Interviewer: What is the target?

Designer: A predicted peroxiredoxin from Hyphomicrobiales, possibly just one domain of it. Our binder is a helical minibinder of 66 residues. Every structure and every verdict on binding here comes from prediction, and none from measurement.

Interviewer: The target sequence is MHFAISATYGPTDPTRAMLPFIFATSAVQSGDSVTLMLFADAVFTAIEGVGAKLVPVGPPNRYEEIAAHPNVTLMVCKPCVEARGLAASALDKRVKLAGMNEFHAAAKQPDSRVVNF

The starting binder is NALEAIKKLLLTAENYRVYEILLYILQNFPSEEAVRVLEDILEKHPNHKYRESIRRTLEIIKRRLA

Where do they meet?

Designer: At a patch of target helices and loops, including P11, T12, D41, F44, V50, K53 and the stretch from R84 to L86. The binder's second helix makes most of the contacts, and L9 reaches in from its first. Each mutant is made from the best design so far, the incumbent, and judged against it.

Interviewer: What about R to Q at position 17, with I to W at position 21?

Designer: Binder R17 forms a salt bridge with target D41, and I21 lies against the target's T12, D41 and F44. The modelled interface deteriorates severely, and the mutant has no reliable placement. Losing the charge pair or crowding in a large ring could each be responsible.

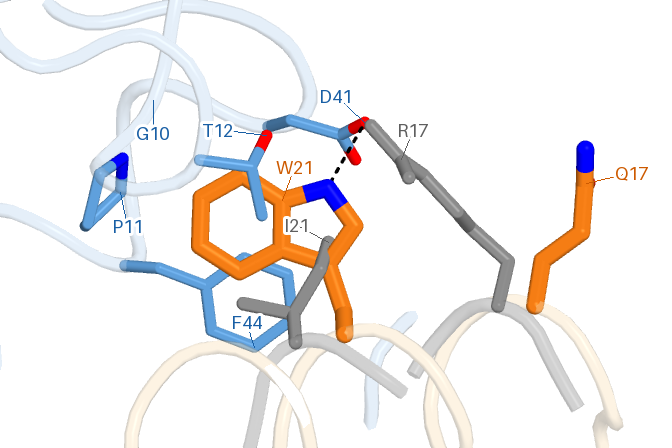
R17Q and I21W near target T12, D41 and F44, with old side chains gray, new ones orange and target residues blue. These views use one predicted model apiece and draw its polar contacts as dashes; only those that persist from model to model count as bonds in the text.

Interviewer: And L to M at position 9, R to N at 17 and L to V at 22?

Designer: Besides the R17 bridge, this involves L9, resting on target G85 and L86, and L22, on target F44. The modelled interface deteriorates. M9 keeps its neighbours, but N17 finds no stable partner and V22 only grazes F44. The two shortened side chains may lack reach, though their effects cannot be separated.

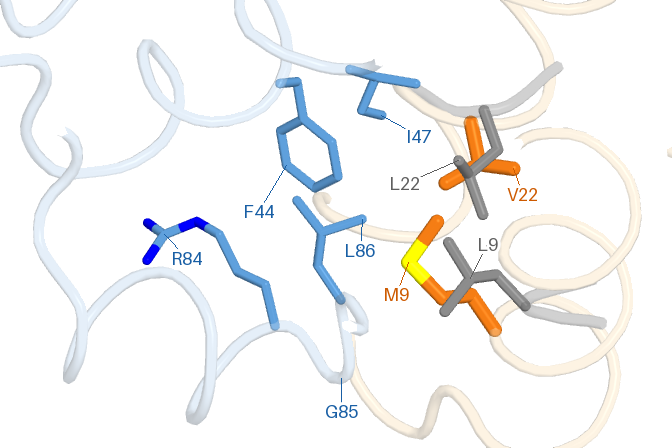
L9M and L22V beside target F44, G85 and L86.

Interviewer: What does F to E at position 29 do?

Designer: F29, in a binder loop, touches target V50 and K53. The modelled interface holds about level. E29 gives up V50 and forms a salt bridge with K53, so a charge pair seems to offset the lost hydrophobic contact. The starting design stays.

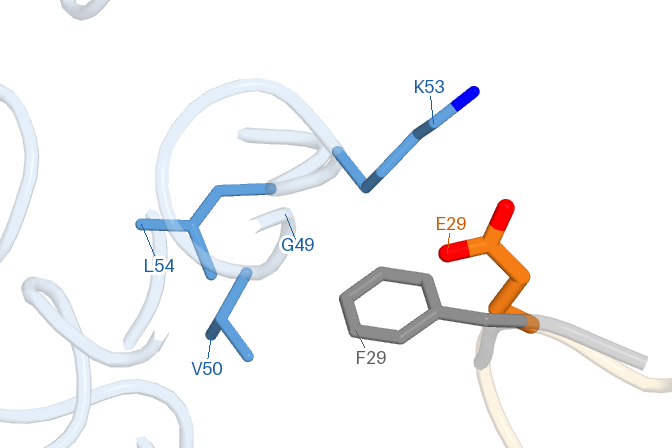
F29E near target V50 and K53.

Interviewer: Take A to K at position 2, I to W at 25 and F to Y at 29.

Designer: Binder A2 brushes target I47 and E48, I25 nestles among P11, F44 and V50, and F29 meets V50 and K53. Here the modelled interface deteriorates. K2 makes only glancing contacts, Y29 loses V50, and W25 leaves F44 while reaching G49 and K53. The binder shifts, gaining contacts along its first helix but parting its Y24 from target P11. Tryptophan's bulk may force that move.

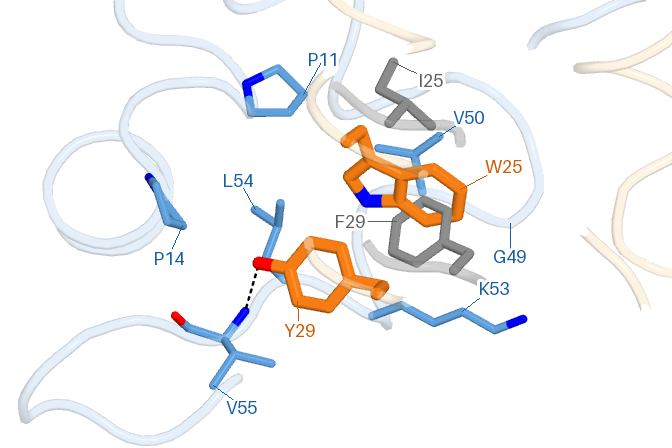
I25W and F29Y near target P11, G49, V50 and K53.

Interviewer: How about A to Y at position 5?

Designer: A5, in the binder's first helix, skims target A90. With tyrosine, the modelled interface deteriorates. Y5 holds no lasting contact, perhaps because the ring is too large to settle there.

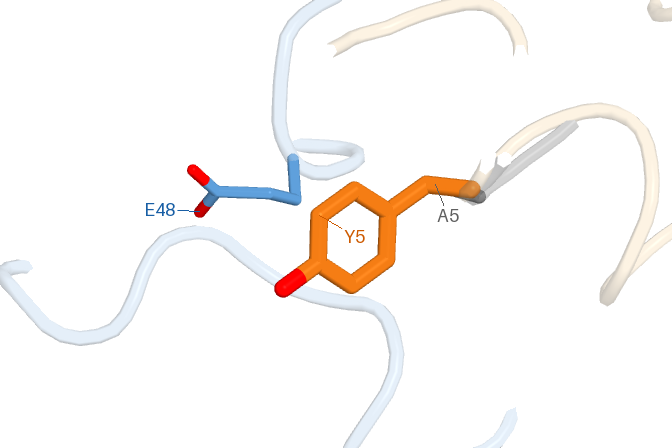
A5Y near target E48, with the old binder overlaid on the new pose.

Interviewer: And A to L at position 2, with L to P at 22?

Designer: A2 lightly meets target I47 and E48, while L22 leans on F44. The pair makes the modelled interface deteriorate. L2 settles against I47, but P22 loses the target. Proline lacks the backbone hydrogen that a mid-helix residue normally donates, making it the likelier culprit.

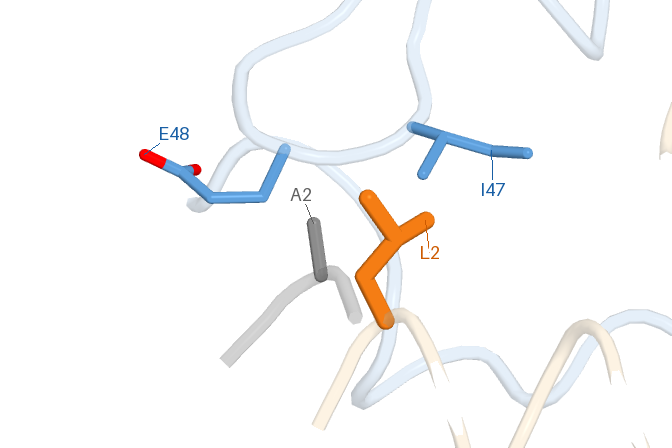
A2L beside target I47 and E48.

Interviewer: What of R to N at position 17 with I to H at 21?

Designer: These replace the bridge to target D41 and the isoleucine against T12, D41 and F44. The modelled interface deteriorates again. N17 hydrogen-bonds to D41, and H21 keeps all three neighbours. A neutral bond may be a poor replacement for a charge pair, or histidine too polar beside F44.

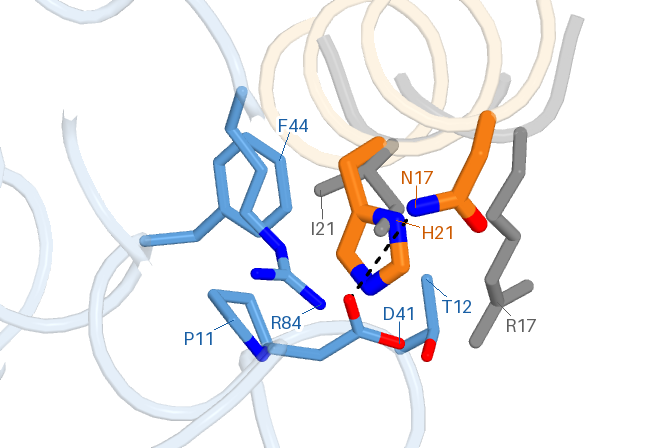
R17N and I21H near target T12, D41 and F44.

Interviewer: Consider V to S at position 18 and Y to F at 24.

Designer: Binder V18 sits against target F44 and R84, and Y24 against P11 and T12. The modelled interface improves, making this mutant the incumbent. Both positions keep their partners, S18 adds a hydrogen bond to the R84 backbone, and binder L9 gains target I47 and A90. A small hydroxyl plausibly suits that exposed backbone, but F24 may contribute too.

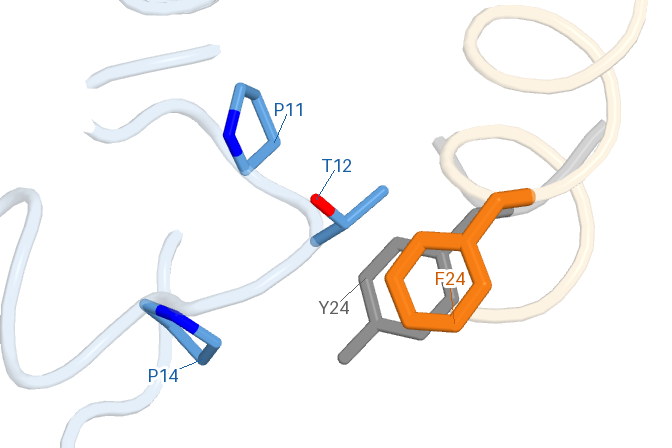
Y24F beside target P11, T12 and P14.

Interviewer: What about L to M at position 9 by itself?

Designer: L9 now lies among target I47, L86 and A90. Methionine makes the modelled interface deteriorate. It touches the same residues, and binder A5 even gains A90, so the contacts offer no explanation. Leucine's branched, less flexible shape may fit better.

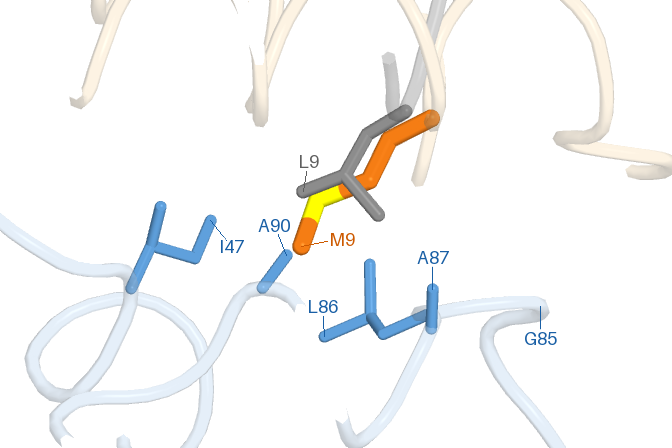
L9M among target I47, L86 and A90.

Interviewer: And N to M at position 1?

Designer: N1, at the binder's tip, has slight contact with target E48. The modelled interface deteriorates, although M1 reaches target K53 and binder A5 gains A90. Those gains leave the decline unexplained.

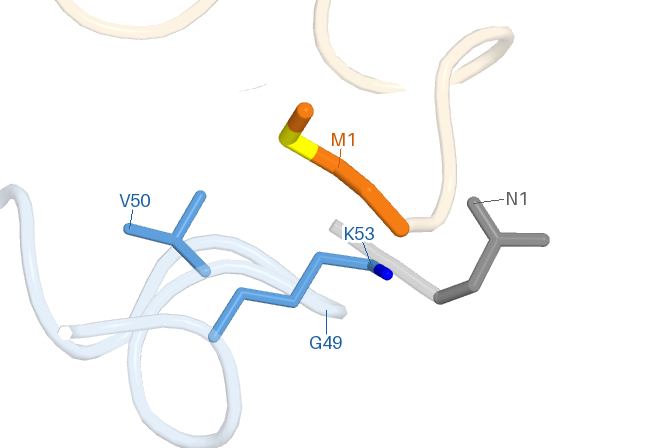
N1M near target G49, V50 and K53, with the old binder overlaid on the new pose.

Interviewer: How does L to I at position 9 fare with I to W at 21?

Designer: L9 contacts target I47, L86 and A90, and I21 contacts T12, D41 and F44. The deterioration of the modelled interface is large, leaving no trustworthy pose. Both mutants carrying W21 end this way, which suggests too little room for tryptophan, though neither tests it alone.

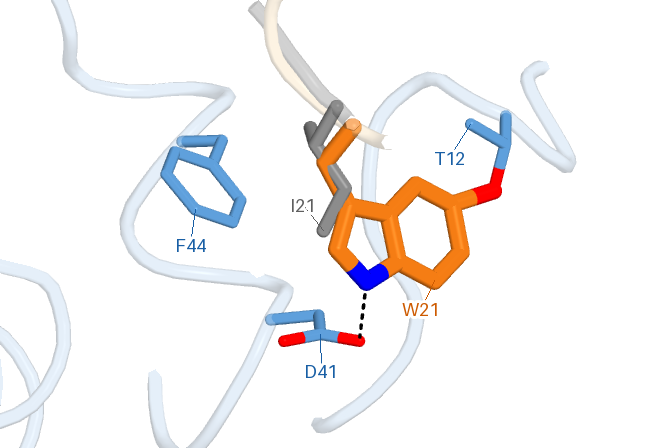
I21W near target T12, D41 and F44.

Interviewer: What about N to K at position 1?

Designer: The asparagine only brushes target E48. With lysine, the modelled interface deteriorates. K1 forms no salt bridge with E48, and binder I25 loses target F44. Asparagine often caps the start of a helix, which might explain why both replacements cost something.

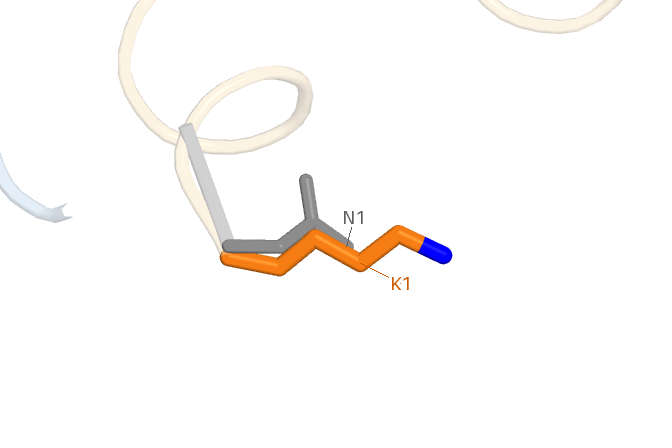
N1K, with no target residue close enough to draw.

Interviewer: And A to Q at position 13?

Designer: A13, in the loop between the binder's first two helices, has no persistent target contact. The modelled interface improves, and Q13 is carried forward. It hydrogen-bonds to the backbone of target R84 and G85. Glutamine apparently has the length and polar tip to reach groups that alanine cannot.

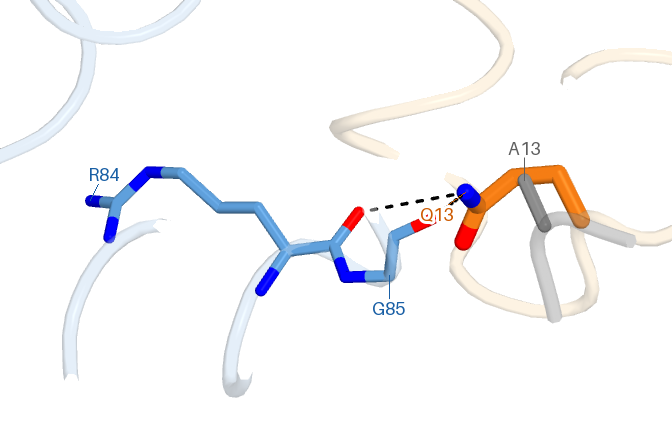
A13Q beside target R84 and G85.

Interviewer: Take F to S at position 24 with I to F at 25.

Designer: Binder F24 covers target P11 and T12, while I25 touches P11, F44 and V50. The modelled interface deteriorates sharply. S24 retains only a trace of T12, and F25 keeps V50 but trades P11 and F44 for K53. Binder F29 also slips from target V50 to L54. Uncovering the hydrophobic surface around P11 probably outweighs the scattered gains.

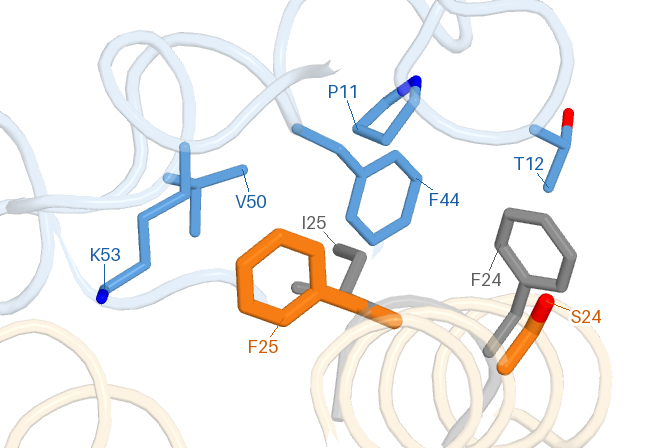
F24S and I25F near target P11, T12, F44, V50 and K53.

Interviewer: What about A to P at positions 2 and 5, with L to A at 42?

Designer: Binder A2 rests on target G49, A5 grazes I47, E48 and A90, and L42, in the third helix, makes no regular contact. The modelled interface improves, and all three substitutions join the incumbent. P2 adds V50, P5 sits firmly against I47 and A90, and A42 stays clear. Binder N15 gains a hydrogen bond to the target's A83 backbone. Against that, N1, F24 and F29 lose target E48, P11 and V50 respectively, and R17 nears the target's similarly charged R84. Proline is better tolerated near a helix's start and may supply compact packing, but no substitution can be credited individually.

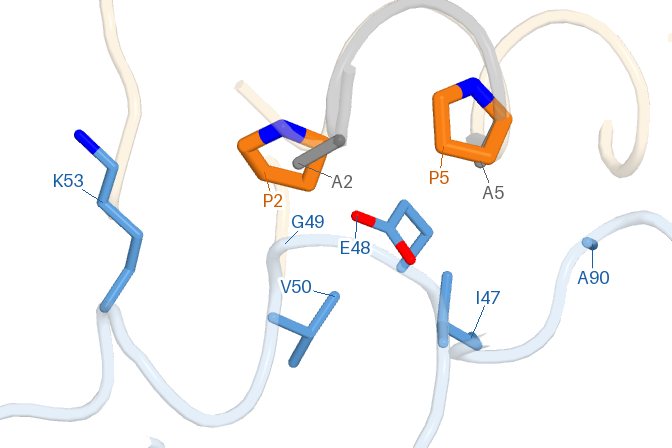
A2P and A5P near target I47, G49, V50 and A90.

Interviewer: And I to N at position 21?

Designer: Binder I21 lies against target T12 and F44. This single change makes the modelled interface deteriorate greatly. N21 keeps F44 but loses T12, while binder S18 gains contact with target R84. Taken with the histidine and tryptophan mutants, this suggests the spot needs a medium-sized hydrophobic side chain.

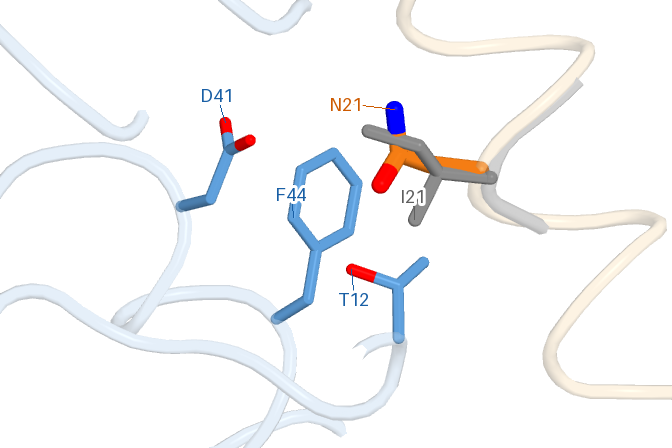
I21N near target T12, D41 and F44.

Interviewer: What does Y to F at position 19 do?

Designer: Y19 is in the binder's second helix, without a sustained target contact. The modelled interface improves, so F19 is kept. It has no such contact either, so any benefit is presumably indirect, perhaps through the binder's own packing.

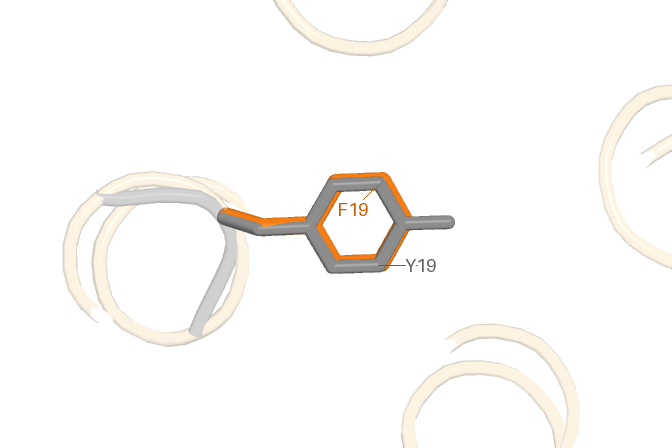
Y19F, with no target residue close enough to draw.

Interviewer: Which design comes out best?

Designer: That one, combining P2, P5, Q13, S18, F19, F24 and A42. Its modelled interface is confident and greatly improved over the start.

Its sequence is NPLEPIKKLLLTQENYRSFEILLFILQNFPSEEAVRVLEDIAEKHPNHKYRESIRRTLEIIKRRLA

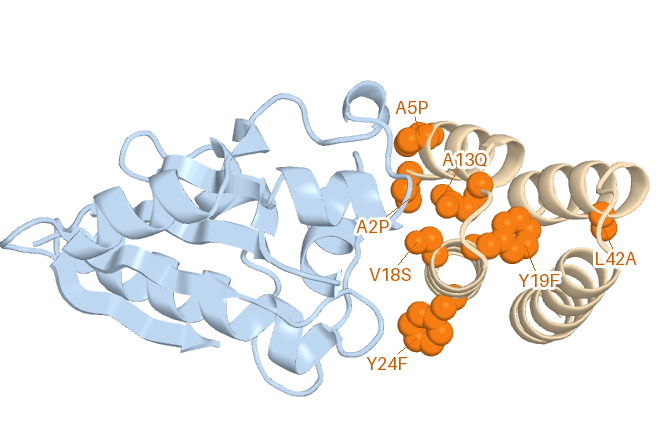
The final complex, with the target pale blue, the binder pale orange and the changed side chains as orange spheres.

Interviewer: So what does this target want from a binder?

Designer: The predictions favor a hydrophobic core around target F44, supplied by binder I21, L22 and I25, with an aromatic ring at 24 beside target T12. They favor leucine at 9 against target I47, L86 and A90, and compact residues at 2 and 5. Around that core, they favor R17 paired with target D41, and polar side chains at 13, 15 and 18 bonding to the target backbone from A83 to G85. Position 29 accepts phenylalanine or glutamate beside target K53.

The predictions argue against a polar residue at 21, tyrosine at 5, and methionine or lysine at 1. Less certainly, since these changes come in combinations, avoid large rings at 21 and 25, shortening 22 or 24, proline in the middle of the second helix, and removing the charge at 17.